A two-helix minibinder against a Gemmatimonadota DNA methyltransferase

The starting design was a 66-residue minibinder that laid two helices against methylated-DNA--[protein]-cysteine S-methyltransferase, a DNA repair protein, from Gemmatimonadota. All structures and binding effects described here were predicted by computation, and none is an experimental finding.

Target sequence: MRVTWNSFVSPMGALTLVECASGPLVVEYAASSRGSNWAERLRQGRPGISIEVGPCPQLERWLEAYFRGRPRPFAYPAHLADFFRADLASETVWRLLCTIPLGETRSYEDIARGSGQHPRRAGQIISANPLSICIPCHRVVGKHGDLVGYGGGLKRKRWLLDHELRTCGLVLS

Starting binder sequence: SEELRKLKQDYRIAFREYAEIIIEDLFFPPDTEEGRYEKKEREKIKKALLEKMDSLAKKIIELEKQ

Predicted structure:
Amino acid sequence: MRVTWNSFVSPMGALTLVECASGPLVVEYAASSRGSNWAERLRQGRPGISIEVGPCPQLERWLEAYFRGRPRPFAYPAHLADFFRADLASETVWRLLCTIPLGETRSYEDIARGSGQHPRRAGQIISANPLSICIPCHRVVGKHGDLVGYGGGLKRKRWLLDHELRTCGLVLS
Amino acid sequence: SEELRKLKQDYRIAFREYAEIIIEDLFFPPDTEEGRYEKKEREKIKKALLEKMDSLAKKIIELEKQ
């Protein structure tokens, strides 16, 4: 199996993008506290995988529109859960996150209840999101609006939430 | 602008260097003590390249707003 890897310039620094033939696989911050181990995780799950530097056009076009304040719908990649060998709970949570509108937030309890998962398990699945920004785990906050955590750090989480509020101000009906 | 073009060029160079290290380490892991020492030195370079890419990305975005 072949995947393509590119780097994307964002207001919050470099993003790692990965696509396969079926579409999006990875968006993560290249410089994060967790380190950049996406390549090793892909190889561990699929030892015959081939990684090449090249364009990730679906993610690049979507992210460009997102950061320019012209958001497009993100179609949940049907291949995603199978590619990562994720269980049904993980797919359920990730799909539920995709239903949170830009500029809105939900609590971790809302996600746990909506997905039928214990809050601790829902939190683990949210944290394991392979498609940062596109699958909007940054829109999940504590019940009092506190940010709690984010794989890219709380500064980036706040930036994204503020950006989405600004975007909502530009897209008035 | 010439400054923006230079920043973008520097970014692409840094990414290419970073990617070469990642791909080498992933597909050709060292099997000698000397090779493992060299990999540890590349870890320092890899971290510096990531920081450089992040810094360059922010500068590019800031300059494009002008």

The binder's first helix crossed the target's strands. Its Tyr11 hydrogen-bonded to target Ser7, while Phe15, Tyr18, Ala19 and Ile22 gathered around target Trp5, and Leu26 and Phe27 reached a neighboring target helix. The second binder helix followed target residues Val9 to Ala14, and its Asp54 formed a hydrogen bond to the Ala14 backbone and a salt bridge with target Arg156. Each variant was built on, and compared with, the best design so far, called the working design.

The first variant combined p.Ser55Asp and p.Ile61Thr. Ser55 had no steady contact, whereas Ile61 lay against target Val9, Ser10 and Pro11. Predicted affinity decreased. The binder took a different pose, with Asp55 still unengaged and Thr61 only grazing target Arg70. Polar threonine may have suited the original patch poorly, though the added charge could also have mattered.

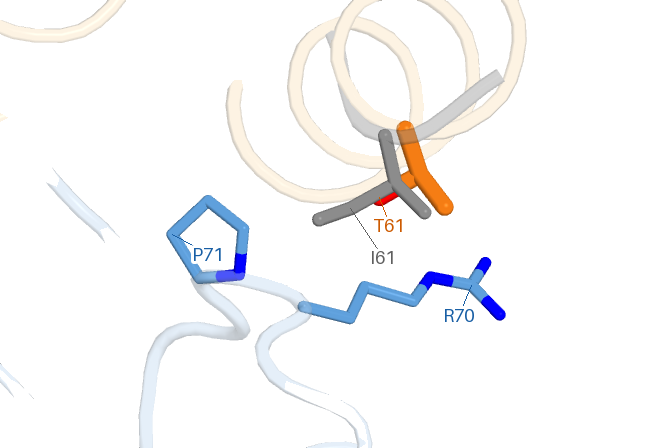
Replacement p.Ile61Thr near target Arg70 and Pro71, with the earlier binder overlaid on the variant's pose (old side chain gray, new orange, target residues blue). The close-ups each come from a single predicted structure, whose polar contacts are dashed; the text goes by what most predictions agree on, which may be fewer bonds.

Next came p.Phe15Val with p.Ala57Ser. Phe15 had covered target Trp5, Asn6, Ser7 and Val53, and Ala57 had rested on Val9 and Gly13. This form was predicted to grip the target far less tightly, and no reliable pose emerged. Valine could hardly span the same surface as a ring, and serine brought a hydroxyl into a close nonpolar contact; either might have been responsible.

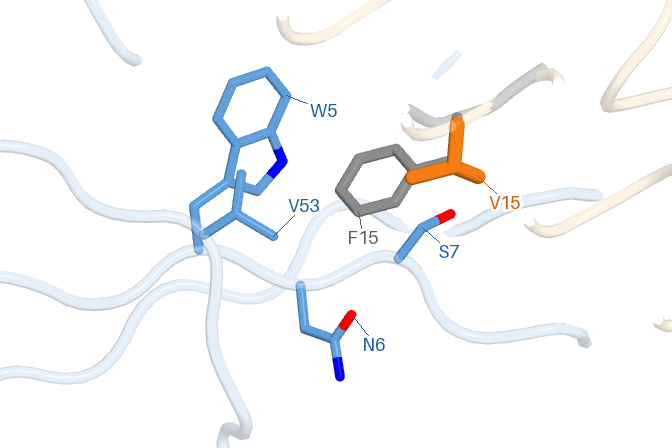
Replacement p.Phe15Val, overlaid on the earlier pose, with target Trp5, Asn6, Ser7 and Val53.

The replacements p.Ile22Leu and p.Leu50Thr altered residues touching target Trp5 and Ala30, respectively. The variant was predicted to be a much weaker binder and could not be placed with confidence. Shifting the branch point at 22 or reducing the nonpolar surface at 50 may have spoiled the fit.

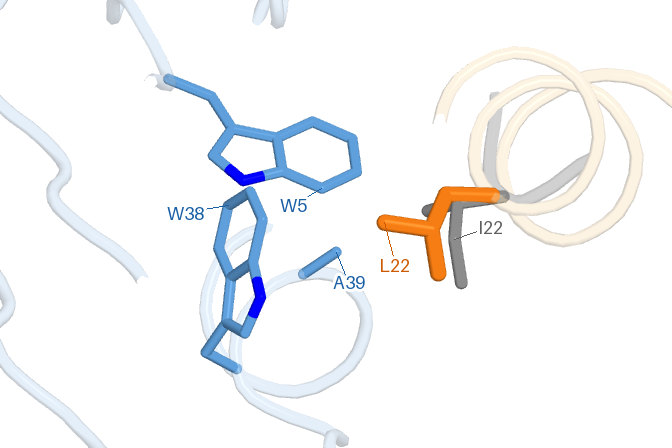
Replacement p.Ile22Leu, overlaid on the earlier pose, with target Trp5, Trp38 and Ala39.

On its own, p.Ile22Val removed one carbon from that same neighbor of target Trp5. Against the working design, computed binding was stronger. Val22 kept the contact and binder Ile23 joined it, although Asp54 lost touch with target Ala31. The shorter branch perhaps let the helix settle more comfortably around the indole ring. This variant became the working design.

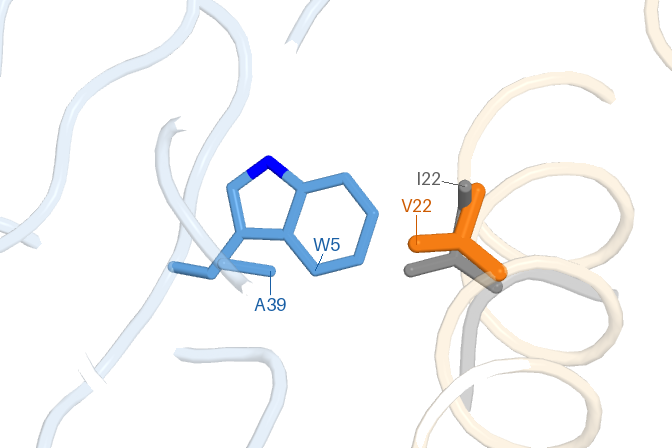
Replacement p.Ile22Val with target Trp5 and Ala39.

The binder was then modified by p.Ile23Val, at the new Trp5 contact, and p.Ile61Leu, against target Val9, Ser10 and Pro11. Its predicted affinity fell sharply, leaving no dependable pose. Both replacements preserved nonpolar character, which suggested that reach or shape mattered at one or both sites.

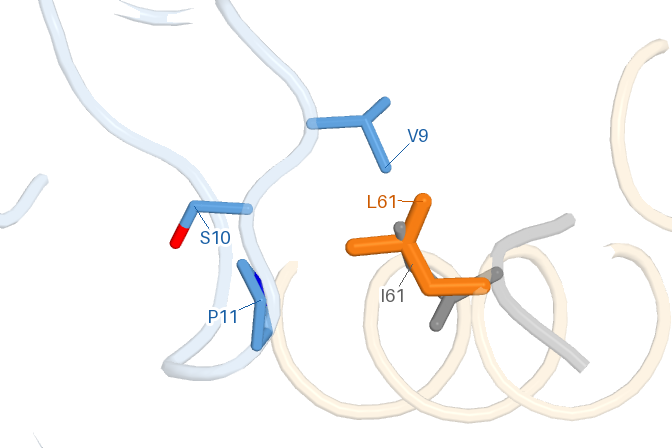
Replacement p.Ile61Leu with target Val9, Ser10 and Pro11.

Variant p.Phe15Ile changed only the ring lying across target Trp5, Asn6, Ser7 and Val53. Modelled affinity decreased greatly, and the binder found no convincing placement. Like valine before it, isoleucine was nonpolar but branched near the backbone, and it probably could not substitute for a broad, flat aromatic face.

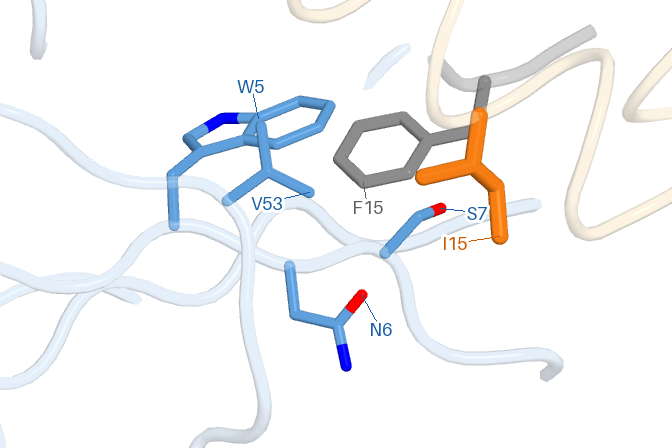
Replacement p.Phe15Ile with target Trp5, Asn6, Ser7 and Val53.

With p.Arg16Pro, a first-helix residue lacking steady target contact was replaced. This form was expected to grip less tightly. Pro16 made no steady contact either, and binder Asp54 regained target Ala31, so the contacts did not explain the loss. Proline cannot donate a backbone hydrogen bond and may have distorted the helix beside Phe15.

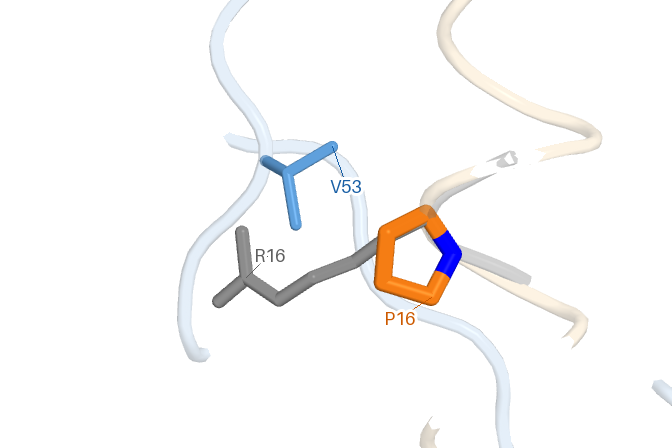
Replacement p.Arg16Pro with target Val53.

Another variant paired p.Phe27Leu with p.Ala57Glu. Phe27 had leaned on target Arg43 and Ile51, and Ala57 on Val9. It was computed to be a far weaker binder, with no trustworthy pose. A long, charged glutamate plausibly crowded the target loop, although the lost ring could have contributed.

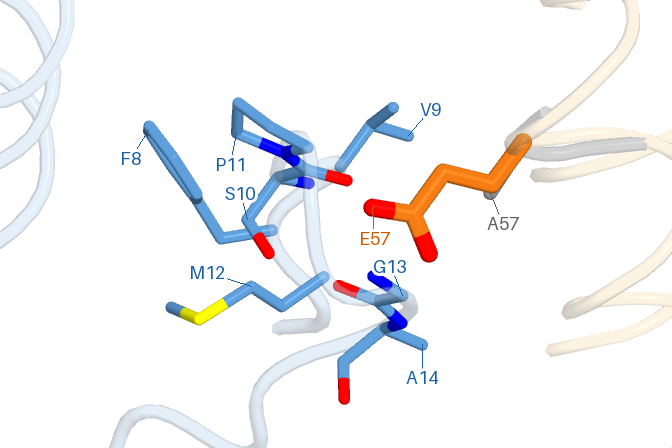
Replacement p.Ala57Glu, overlaid on the earlier pose, with target Phe8 through Ala14.

The pair p.Ala19Gly and p.Ile60Leu affected contacts with target Trp5 and Val9, respectively. Relative to the working design, predicted binding was much weaker, and the pose was unresolved. Glycine removed a packing methyl group and tends to loosen helices, while leucine reshaped the Val9 contact; their effects could not be separated.

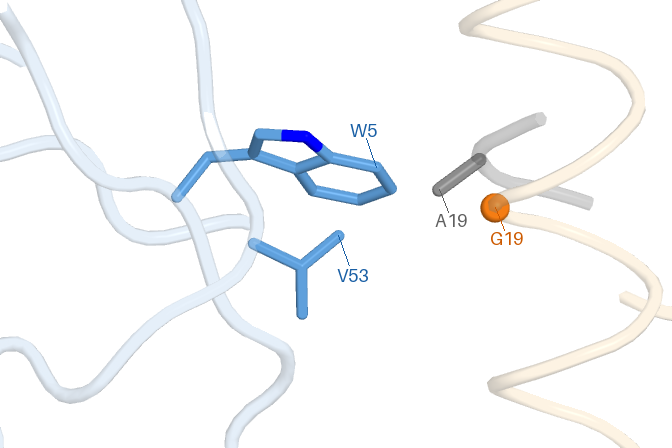
Replacement p.Ala19Gly with target Trp5 and Val53.

Adjacent residues were changed through p.Leu26Glu and p.Phe27Trp. Leu26 had touched target Ala39, Glu40 and Arg43, and Phe27 had touched Arg43 and Ile51. Expected affinity fell steeply, and no clear binding arrangement remained. Despite the nearby arginine, glutamate may have been repelled by Glu40, or tryptophan may have been too bulky.

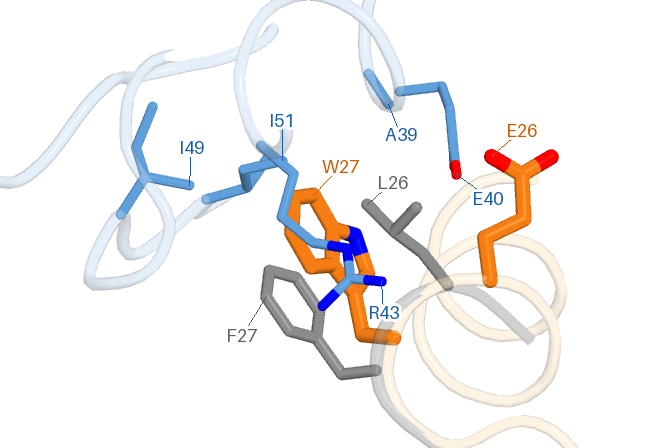
Replacements p.Leu26Glu and p.Phe27Trp, overlaid on the earlier pose, with target Ala39, Glu40, Arg43, Ile49 and Ile51.

Variant p.Leu26Gly with p.Ala57Leu removed the side chain facing target Ala39, Glu40 and Arg43 and enlarged the one facing Val9. Predicted affinity decreased markedly, with no credible pose. A gap at the first site, crowding at the second, or both could have accounted for this.

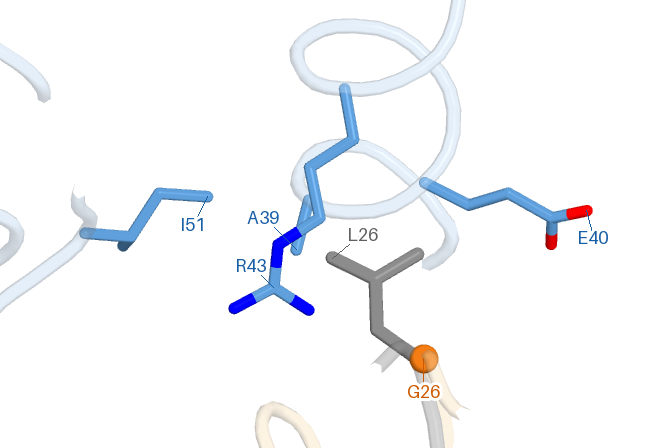
Replacement p.Leu26Gly with target Ala39, Glu40, Arg43 and Ile51.

The same two contacts, with the target helix and with Val9, were altered by p.Leu26Met and p.Ala57Glu. This form was modelled as gripping far less tightly, and its position was again uncertain. Since methionine is a fairly mild substitute for leucine, suspicion fell on Glu57, though it was never tried alone.

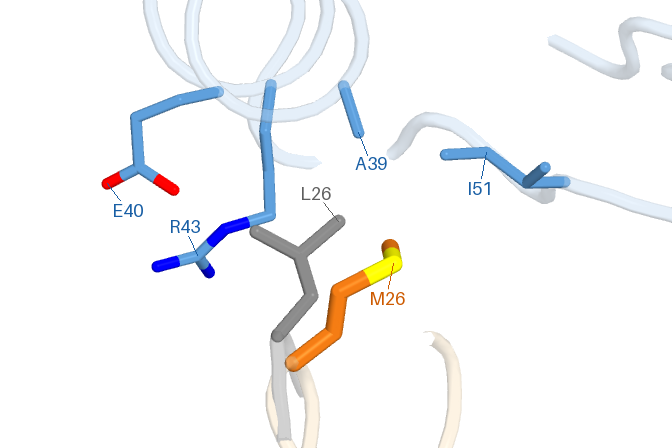
Replacement p.Leu26Met, overlaid on the earlier pose, with target Ala39, Glu40, Arg43 and Ile51.

The single replacement p.Val22Ala further shortened the side chain against target Trp5. The variant was predicted to be a weaker binder than the working design. It adopted another pose, in which Ala22 merely brushed target Thr99. A lone methyl group was apparently too little to hold the Trp5 contact, so the benefit of trimming stopped at valine.

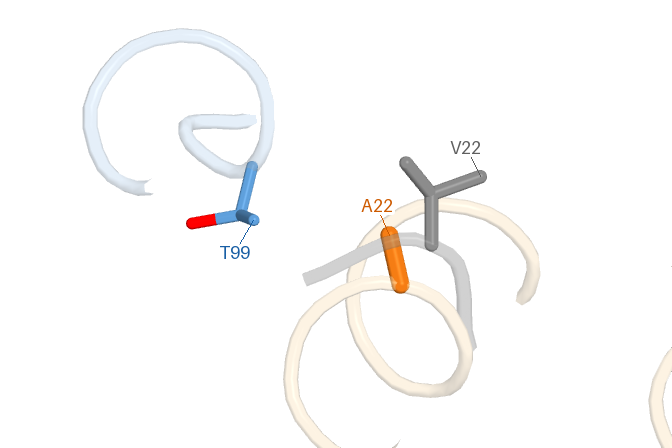
Replacement p.Val22Ala near target Thr99, with the earlier binder overlaid on the variant's pose.

In p.Val22Met with p.Leu26Lys, longer side chains replaced those touching target Trp5 and the Ala39, Glu40 and Arg43 patch. Compared with the working design, computed binding was far weaker. Met22 reached Trp5, Trp38 and Ala39, but Lys26 made no steady contact. The extra reach did not secure a better design, perhaps because methionine crowded the site or because lysine gave up leucine's packing and brought a positive charge near Arg43.

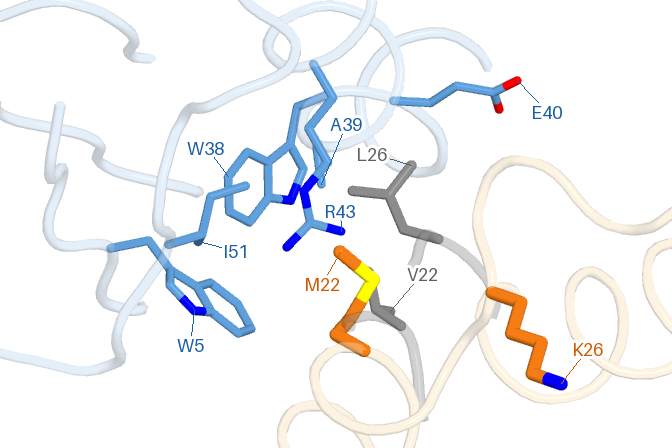
Replacements p.Val22Met and p.Leu26Lys with target Trp5, Trp38, Ala39, Glu40, Arg43 and Ile51.

Both helices were modified through p.Tyr18Glu and p.Lys58Ile. Tyr18 had lain against target Trp5, while Lys58 had no steady contact in the working design. Predicted affinity rose greatly. Glu18 still touched Trp5, and Ile58 met target Met12. Elsewhere, binder Leu26 gained target Ile51, Leu50 gained Ser36, and Lys46 hydrogen-bonded to the Ser36 backbone, while Ile23 left Trp5 and Phe27 left Arg43. The nonpolar pairing with Met12 was a plausible source of the gain, but removing the tyrosine ring might also have let the binder reseat. Both replacements were carried into the working design.

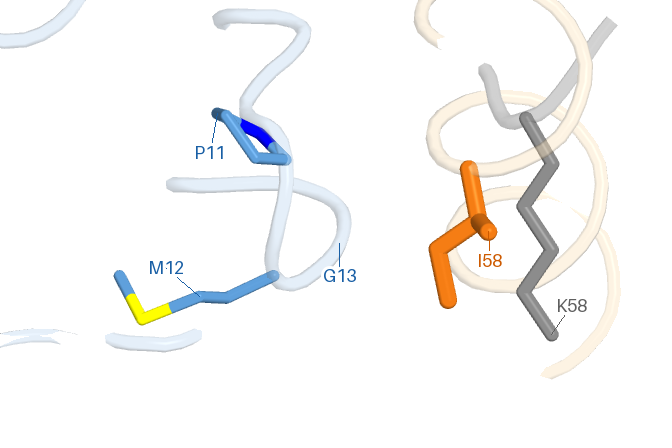
Replacement p.Lys58Ile with target Pro11, Met12 and Gly13.

Variant p.Tyr11Glu with p.Glu18Thr followed. Tyr11 had hydrogen-bonded to target Ser7 and packed against Ser7, Val9 and Ala14, and Glu18 had touched Trp5. Modelled affinity decreased drastically, and no pose could be assigned reliably. Glutamate probably could not reproduce tyrosine's combination of ring and hydroxyl, although threonine at 18 may have shared the blame.

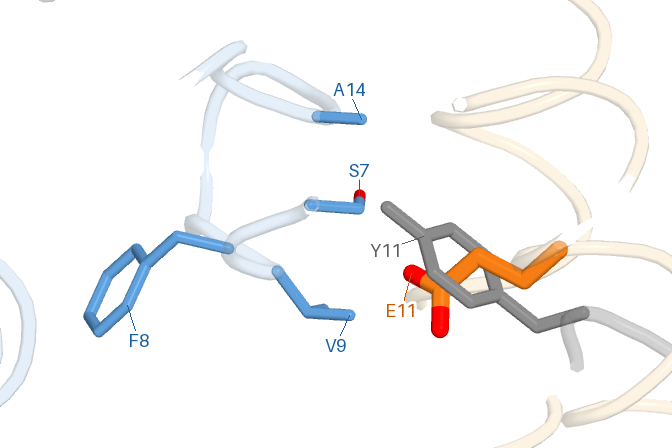
Replacement p.Tyr11Glu with target Ser7, Phe8, Val9 and Ala14.

The replacement p.Ile61Val shortened the side chain over target Val9, Ser10 and Pro11. This form was predicted to grip about as tightly as the working design. Val61 retained Ser10 and Pro11 but lost Val9, a contact that seemed dispensable at this position. The working design kept Ile61.

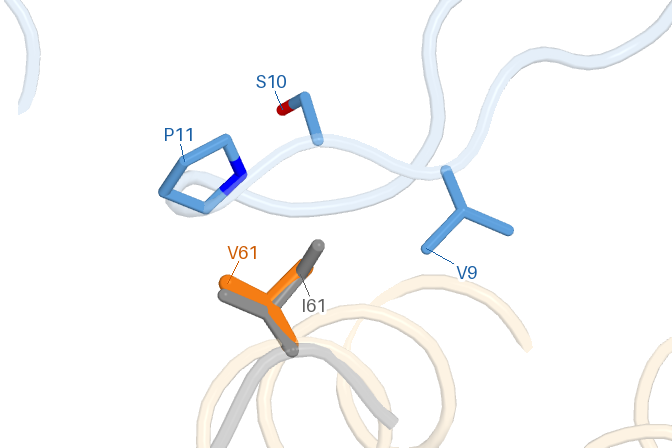
Replacement p.Ile61Val with target Val9, Ser10 and Pro11.

The best design overall thus carried p.Tyr18Glu, p.Ile22Val and p.Lys58Ile. It had a confidently modelled interface and was predicted to bind far more strongly than the starting design.

Final binder sequence: SEELRKLKQDYRIAFREEAEIVIEDLFFPPDTEEGRYEKKEREKIKKALLEKMDSLAIKIIELEKQ

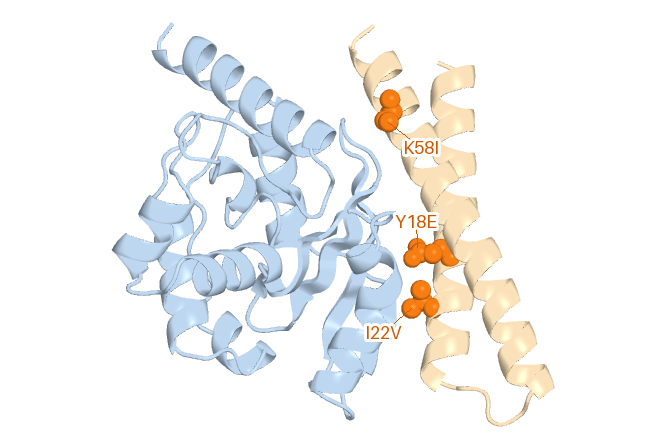
The final complex, with the target pale blue, the binder pale orange and side chains differing from the start as orange spheres.

Around target Trp5, the predictions favored an aromatic ring at binder position 15 and a compact, branched side chain at 22, where valine surpassed both isoleucine and alanine. Ala19 completed this cluster, and position 18 did not need a ring. On either side, the favored design kept Tyr11 for packing and hydrogen bonding at target Ser7, and Leu26 against target Ala39, Arg43 and Ile51.

Along target Val9 to Ala14, the predictions favored nonpolar binder residues: Met53, a small Ala57, Ile58 against Met12, Ile60, and isoleucine or valine at 61. Binder Asp54 and Lys46 supplied polar links to the target backbone, with Asp54 also pairing with Arg156 and Leu50 packing nearby, though the two polar residues were never varied. The clearest things to avoid were a branched aliphatic residue at 15, alanine at 22 and proline within the first helix. Charge at 11 or 26, glycine at 19 or 26, and larger or polar side chains at 57 were also disfavored, but only on the evidence of paired replacements.